The target was a DUF1508 domain-containing protein from Oscillospiraceae bacterium.

Target sequence: MGQFIITRTEKGTQFTLRSDKAQKIAVSKSYAHLDACKKSICSLVYYAPIVPVVDATAGQRGANPKLEIWGGKDGYCYTMKAPNGKGVIEGGPFDSKKACLRAIAMLRTAVRGATVVMAQPGQVKPLRLGKLVQDQSGPPA

Starting nanobody, numbered sequentially along the chain: QVQLQESGGGLVQAGGSLRLSCAVSGITSSKYIVYWYRQAPGKQRELVAIIGSGGSTSYADSAKGRFTISRDNTKNTVYLQMDNLKPEDTAVYYCNAHDGFDEYWGQGTQVTVSS

Backbone model:
Amino acid sequence: MGQFIITRTEKGTQFTLRSDKAQKIAVSKSYAHLDACKKSICSLVYYAPIVPVVDATAGQRGANPKLEIWGGKDGYCYTMKAPNGKGVIEGGPFDSKKACLRAIAMLRTAVRGATVVMAQPGQVKPLRLGKLVQDQSGPPA
Amino acid sequence: QVQLQESGGGLVQAGGSLRLSCAVSGITSSKYIVYWYRQAPGKQRELVAIIGSGGSTSYADSAKGRFTISRDNTKNTVYLQMDNLKPEDTAVYYCNAHDGFDEYWGQGTQVTVSS
Repeated sequence: MGQFIITRTEKGTQFTLRSDKAQKIAVSKSYAHLDACKKSICSLVYYAPIVPVVDATAGQRGANPKLEIWGGKDGYCYTMKAPNGKGVIEGGPFDSKKACLRAIAMLRTAVRGATVVMAQPGQVKPLRLGKLVQDQSGPPA
Repeated sequence: QVQLQESGGGLVQAGGSLRLSCAVSGITSSKYIVYWYRQAPGKQRELVAIIGSGGSTSYADSAKGRFTISRDNTKNTVYLQMDNLKPEDTAVYYCNAHDGFDEYWGQGTQVTVSS
């Protein structure tokens, strides 16, 4: 089980996902508002366990939502894309496609039962993940 | 706002050469990867070449030895030099840029190789 850490930056609000061993798994883009950041966590939790992997480096194409492998010899990355085609998180770079695929498997496991916390200077304050997840009545956008 | 504009397509005889350009604007990160794809009528879009932000390159088997991808970061432009063109290279060529979270497509440029 992993942990989502929400932080404020100069560019807005973003989250990172860490494993139960505090290993950084993935990072989100920056969001203008906390609400958008929370909705993106819900989207990741819902879709990451169930969407197909599509390898763009091999010329594969597929519908959103998906986990897309991209990059090349400089490093393989993955991005989870929401149904609207927007990237939610990025993982990598990895030295090989195998390492990228293992990281995707770790992502799918880590989101299950993950906690959500808000980072503060010198302290981390929990959020109620159940409220975020349980308020979704269907697939998130 | 991000825009990708392809140019350099046209009609060329077999054995000839073309250089395609993909002008990239509106990406604020220096860390973007560019792909060239092509799509022939009735076929799926296929990968042709990749150039990473550090300049490393990769090619599909159909392009190796004939096509060269390069980038000029001062002009934010990526090139696809296509030599020894064959009729089977006839397609719409698309550039695609990936900045980690989003990808962007150009409109495409037609390449037609006649016998």

Every structure and binding effect described here was predicted by computation, and none was measured.

The first variant combined I33Y in CDR1 with G54R in CDR2. The binder's Ile33 had packed against the target's Trp70 and Gly71, while its Gly54 had only grazed the target's Asp74. The variant ranked better than the starting design and became the parent. Tyr33 kept the packing and hydrogen-bonded to Asp74 and the Gly75 backbone, and Arg54 hydrogen-bonded to the Asp74 backbone. Either substitution could have helped by adding polar anchors on this target loop.

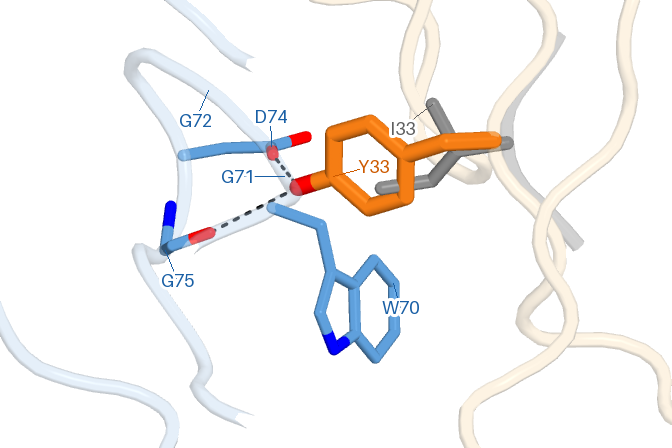
I33Y is shown with the old side chain in gray, the new one in orange and target residues Trp70, Gly71, Gly72, Asp74 and Gly75 in blue. Each close-up shows one of several predicted models, with close polar atoms joined by dashes; the text counts only contacts that most of the models share.

S58E changed a CDR2 serine that lay against the target's Lys73. This variant also ranked better, and the substitution was kept. Glu58 retained the packing and added a hydrogen bond to the Lys73 backbone, probably because its longer side chain could reach the main chain.

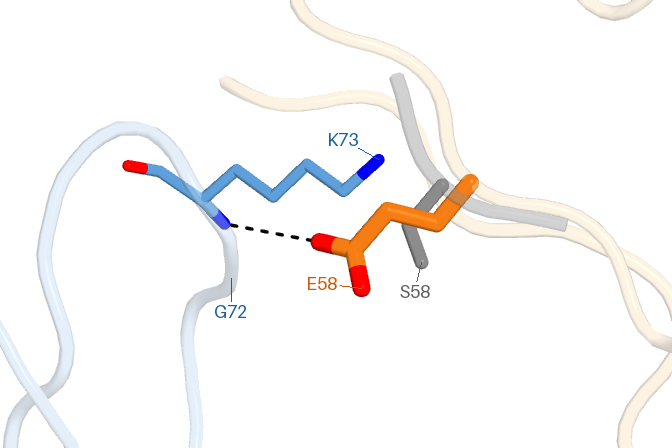
S58E is shown with target residues Gly72 and Lys73.

S56I in CDR2 was paired with H98E in CDR3. In the parent, Ser56 hydrogen-bonded to the target's Asp74, and His98 hydrogen-bonded to its Glu68 and rested on its Trp70. The pair ranked far worse, with no reliable bound structure. Isoleucine lacks the serine hydroxyl, and a glutamate near the target's Glu68 could be repelled, but the two effects were not separated.

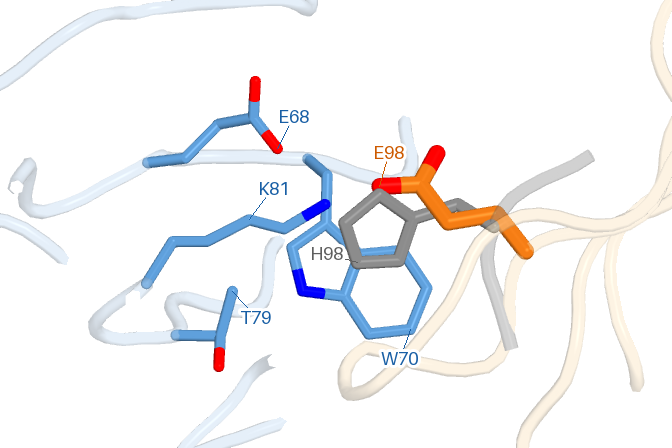
H98E is shown with target residues Glu68, Trp70, Thr79 and Lys81.

I50L and T57N both lay in CDR2, where Ile50 packed against the target's Thr57 and the binder's own Thr57 brushed the target's Lys73. Together they ranked worse than the parent. Leu50 made only faint contact with the target's Gly71, and Asn57 stayed marginal to Lys73. The lost packing at position 50 was a plausible cause.

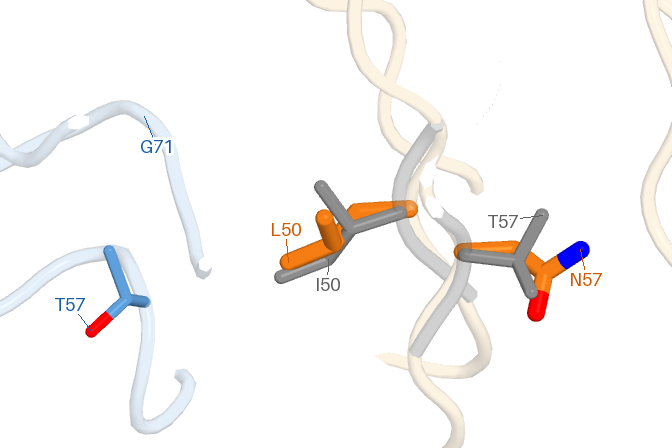
I50L and T57N are shown with target residues Thr57 and Gly71.

The next variant carried S53P in CDR2 and H98R in CDR3. Ser53 had scarcely reached the target's Asp74, whereas His98 had engaged its Glu68 and Trp70. It ranked better, and both substitutions were carried forward. Arg98 formed a salt bridge with Glu68 and still packed on Trp70, despite the like charge of the target's Lys81 nearby. Pro53 remained peripheral. Elsewhere, the binder's Tyr33 and Tyr35 gained packing on the target's Gly72 and Ala56, respectively, while its Glu103 lost a salt bridge with Arg61. Charge pairing with Glu68 was the likeliest benefit, although proline may also have stiffened CDR2.

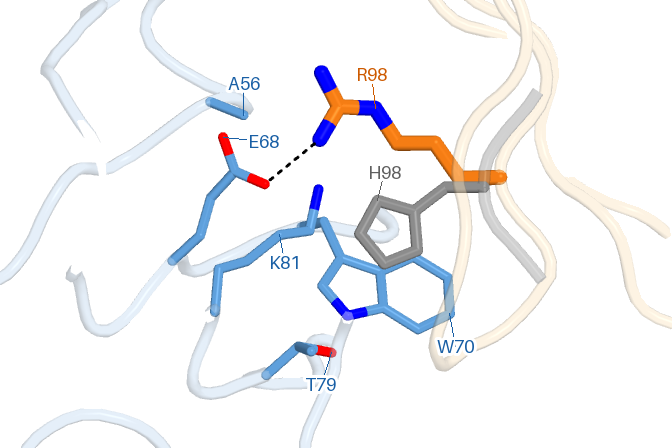
H98R is shown with target residues Ala56, Glu68, Trp70, Thr79 and Lys81.

F101N and E103D altered CDR3. Phe101 had packed across the target's Ser28, Lys29 and Gly87 through Glu90, with a main-chain hydrogen bond to Gly87. Glu103 had formed a salt bridge with the target's Lys81, close to the like-charged Glu68. This combination ranked far worse. Asp103 preserved the salt bridge, but Asn101 held on to Gly87 alone. The binder's Tyr35 and Leu47 also lost packing, although Tyr37 gained a hydrogen bond. A small polar side chain probably could not cover the surface that the ring had occupied.

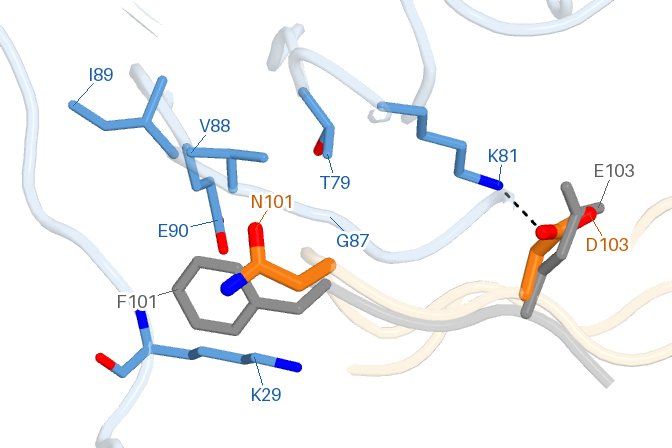
F101N and E103D are shown with target residues Lys29, Thr79, Lys81 and Gly87 through Glu90.

F101M was then combined with E103D, replacing the same broadly packed ring and the same partner of the target's Lys81. The variant ranked worse, though by less than the asparagine version. Met101 retained most of the packing but lost the target's Val88 and the hydrogen bond to Gly87, whose backbone bonded to the binder's Asp102 instead. Asp103 still paired with Lys81, while the binder's Gly100 lost its backbone bond to the target's Thr79. A flexible hydrophobic chain appeared to be only a partial replacement for the ring.

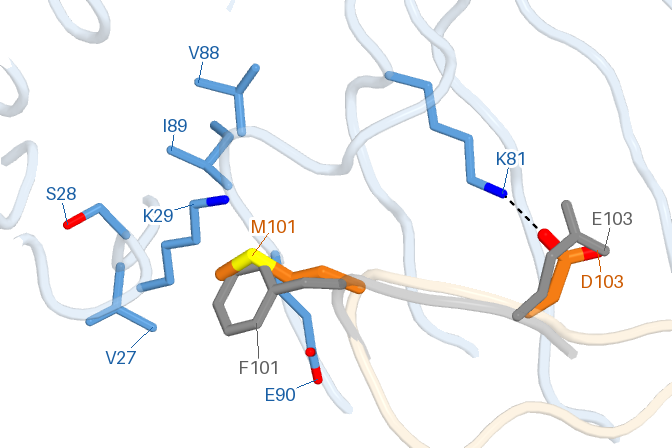
F101M and E103D are shown with target residues Val27 through Lys29, Lys81 and Val88 through Glu90.

Y35F in CDR1 accompanied F101R. Tyr35 had packed on the target's Ala56 and hydrogen-bonded to its Gly71 backbone, and Phe101 had covered the patch around its Val88 and Ile89. The result ranked far worse, and no dependable pose emerged. Removing the tyrosine hydroxyl and placing a positive charge near the target's Lys29 could each have contributed.

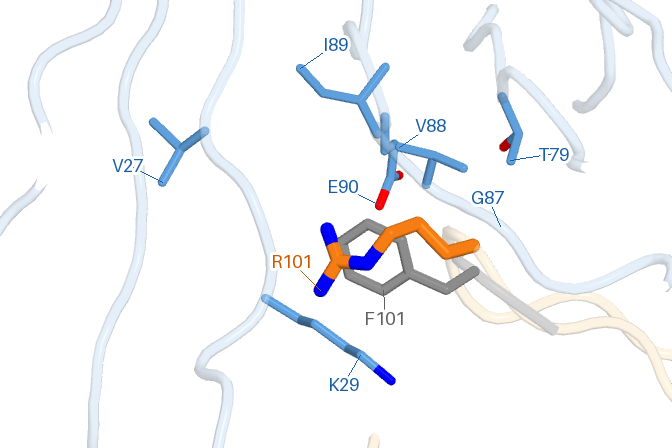
F101R is shown with target residues Val27, Lys29, Thr79 and Gly87 through Glu90.

Within CDR2, G52Y was made together with E58N. Gly52 had lightly touched the target's Asp74, and Glu58 had packed on its Gly72 and Lys73 while bonding to the Lys73 backbone. These substitutions ranked far worse and left the binding geometry uncertain. Tyrosine may have been too bulky for position 52, or the shorter asparagine may have fallen short of the target loop.

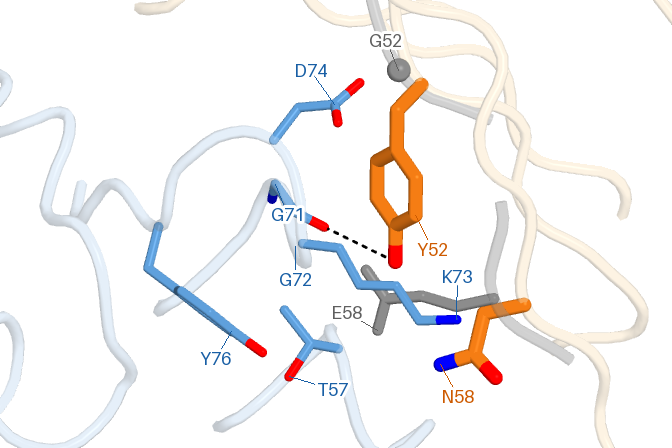
G52Y and E58N are shown with target residues Thr57, Gly71 through Asp74 and Tyr76.

Another variant joined G52R to F101I, changing the glycine beside the target's Asp74 and the ring that lay across its Ser28, Lys29 and Gly87 through Glu90. It too ranked far worse, without a credible complex. Arginine might have crowded CDR2, and branched isoleucine might have fitted poorly in the place of a flat ring. Neither was tested alone.

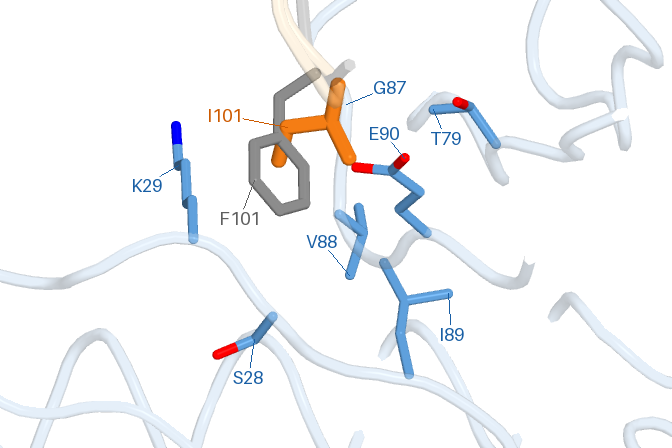
F101I is shown with target residues Ser28, Lys29, Thr79 and Gly87 through Glu90.

The single substitution Y35V removed the CDR1 tyrosine that contacted the target's Ala56 and Gly71 backbone. It ranked worse. Val35 made no stable contact with the target, and the binder's Glu58 lost its packing on Gly72. New hydrogen bonds from the binder's Tyr33 to the Gly72 and Asp74 backbones apparently did not compensate, suggesting that position 35 needed the reach of tyrosine and perhaps its hydroxyl.

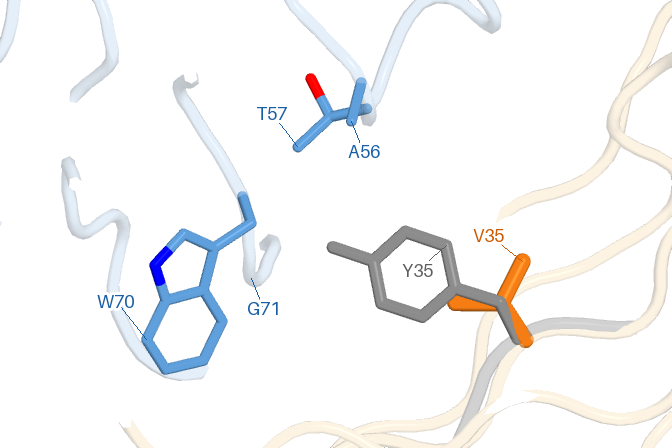
Y35V is shown with target residues Ala56, Thr57, Trp70 and Gly71.

E103D was next made alone, shortening the acidic side chain that paired with the target's Lys81 near Glu68. The ranking was essentially unchanged, and the parent was retained. Asp103 kept the salt bridge, and the binder's Asp102 gained a hydrogen bond to the target's Gly87 backbone. Either acid therefore seemed adequate, which pointed to F101N and F101M as the main causes of the earlier losses alongside E103D.

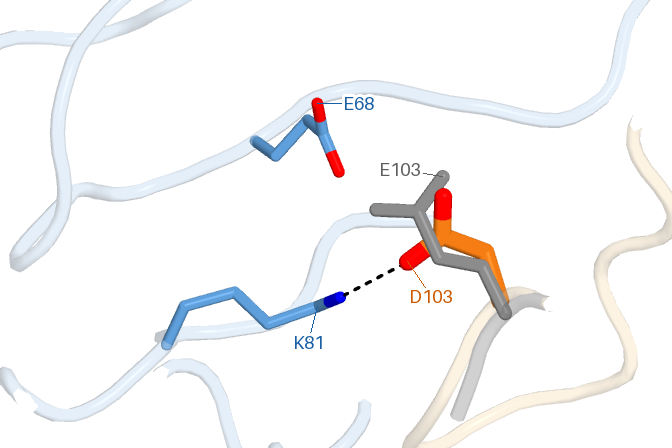
E103D is shown with target residues Glu68 and Lys81.

Y35W and F101H exchanged two binder rings for other aromatics. Tyr35 had bonded to the target's Gly71 backbone, and Phe101 had packed on the surface around its Ile89. The variant ranked far worse, with no well-defined pose. Tryptophan is larger than tyrosine and lacks its hydroxyl, while histidine is smaller and more polar than phenylalanine, so aromatic character alone seemed insufficient at one or both sites.

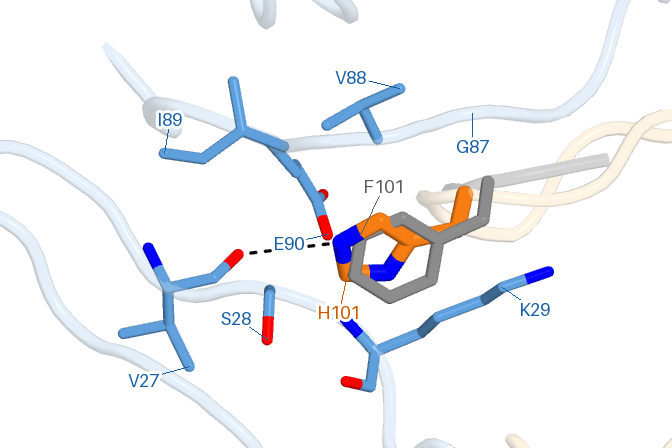
F101H is shown with target residues Val27 through Lys29 and Gly87 through Glu90.

P53L was combined with E103Y. Pro53 had sat at the edge of the target's Asp74, and Glu103 had supplied the salt bridge to its Lys81. The two ranked far worse than the parent. Leu53 stayed peripheral, while Tyr103 packed on Glu68 and Lys81 and hydrogen-bonded to Glu68. The binder's Phe101 gained a backbone bond to Lys81, but its Tyr35 lost contact with Ala56. The new contacts may not have made up for the lost charge pair, although removing the proline could also have mattered.

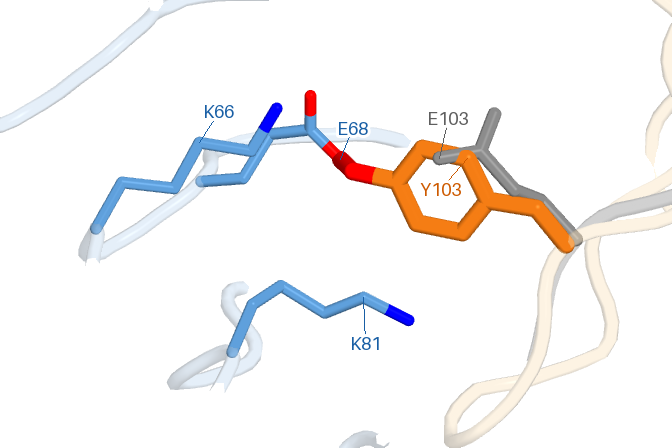
E103Y is shown with target residues Lys66, Glu68 and Lys81.

G55S added a small side chain to a CDR2 position that only skimmed the target's Asp74. The variant ranked about level with the parent and was not adopted. Ser55 was just as marginal to the interface, consistent with a position that contributed little direct contact.

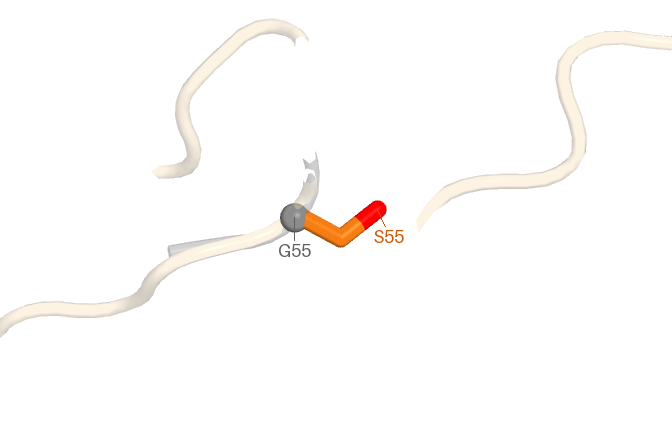
G55S is shown with no target residue close enough to be drawn.

R54S replaced the CDR2 arginine that packed on the target's Asp74 and hydrogen-bonded to it. Again the ranking hardly moved, and Arg54 stayed in the parent. Ser54 formed its own hydrogen bond to Asp74, suggesting that neither the length nor the charge of arginine was required.

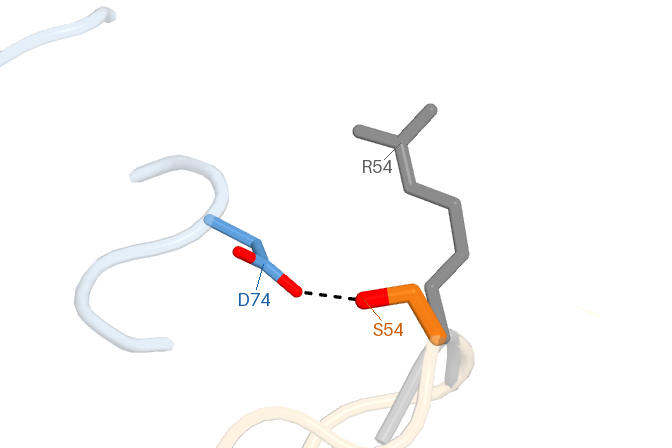
R54S is shown with target residue Asp74.

G52P and S56G were introduced together in CDR2, where Gly52 grazed the target's Asp74 and Ser56 hydrogen-bonded to it. This variant ranked better and became the parent. Pro52 made little contact, and Gly56 bonded to Asp74 through its backbone. In the binder's framework, Tyr37 gained a hydrogen bond to the target's Ala56 backbone and packing on Gly59, and Leu47 packed on the target's Thr57. Meanwhile, the binder's Tyr33 lost its contacts with Gly72 and Gly75, and Tyr35 left Ala56. The pair may have reshaped CDR2 and shifted how the nanobody sat, but neither substitution could be credited alone.

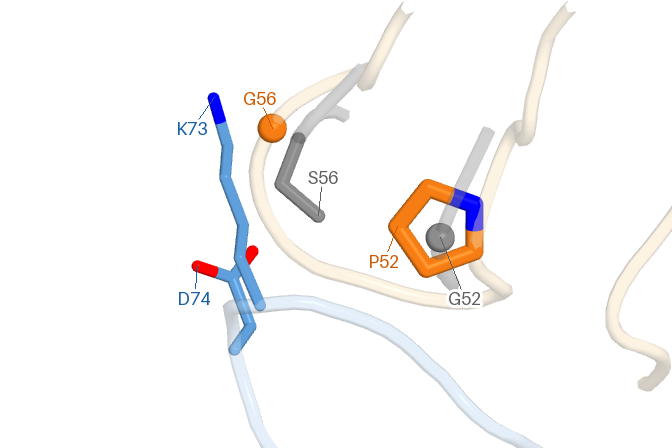
S56G and G52P are shown with target residues Lys73 and Asp74.

D99A removed a CDR3 carboxylate from a residue that had only slight contact with the target's Trp70. The variant ranked far worse. Ala99 made no lasting contact, the binder's Gly100 lost its backbone bond to the target's Thr79, and its Leu47 left the target's Thr57. The direct contacts of Asp99 did not explain so large an effect, and it may instead have supported the shape of CDR3.

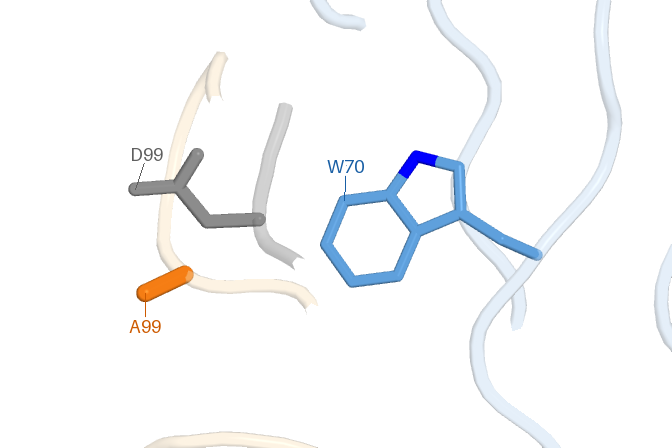
D99A is shown with target residue Trp70.

The best design carried I33Y, G52P, S53P, G54R, S56G, S58E and H98R. It ranked far better than the starting nanobody, and its interface was predicted with confidence.

Final sequence: QVQLQESGGGLVQAGGSLRLSCAVSGITSSKYYVYWYRQAPGKQRELVAIIPPRGGTEYADSAKGRFTISRDNTKNTVYLQMDNLKPEDTAVYYCNARDGFDEYWGQGTQVTVSS

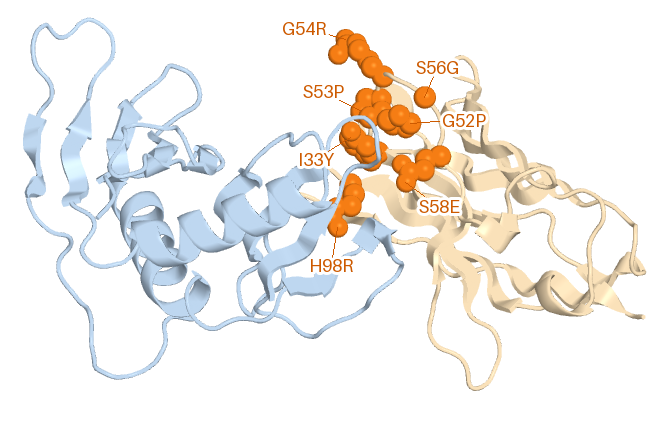
The final complex is shown with the target in pale blue, the binder in pale orange and the side chains that differ from the start as orange spheres.

Overall, the predictions favored a binder whose CDR3 placed a large hydrophobic ring, Phe101, across the target's Ser28, Lys29 and Val88 through Glu90, with backbone bonds from Gly100 and Phe101 to the target's Thr79 and Gly87. They also favored complementary charges: arginine at binder position 98 for the target's Glu68, and either acid at 103 for its Lys81. In CDR1, the preferred tyrosines at 33 and 35 packed on the target's Trp70 and Gly71 and bonded to the Gly71 backbone, respectively. The favored CDR2 had prolines at 52 and 53, glycine at 56 bonding to the target's Asp74, and glutamate at 58 reaching the Lys73 backbone, while positions 54 and 55 tolerated serine. Framework residues Tyr37 and Leu47 added contacts with the target's Ala56, Thr57 and Gly59.

The predictions argued most directly against replacing the binder's Asp99 with alanine, shortening Tyr35 or giving up Phe101. Large side chains at 52, an acid at 98 and loss of the acid at 103 also appeared unfavorable, although each was seen only alongside another substitution.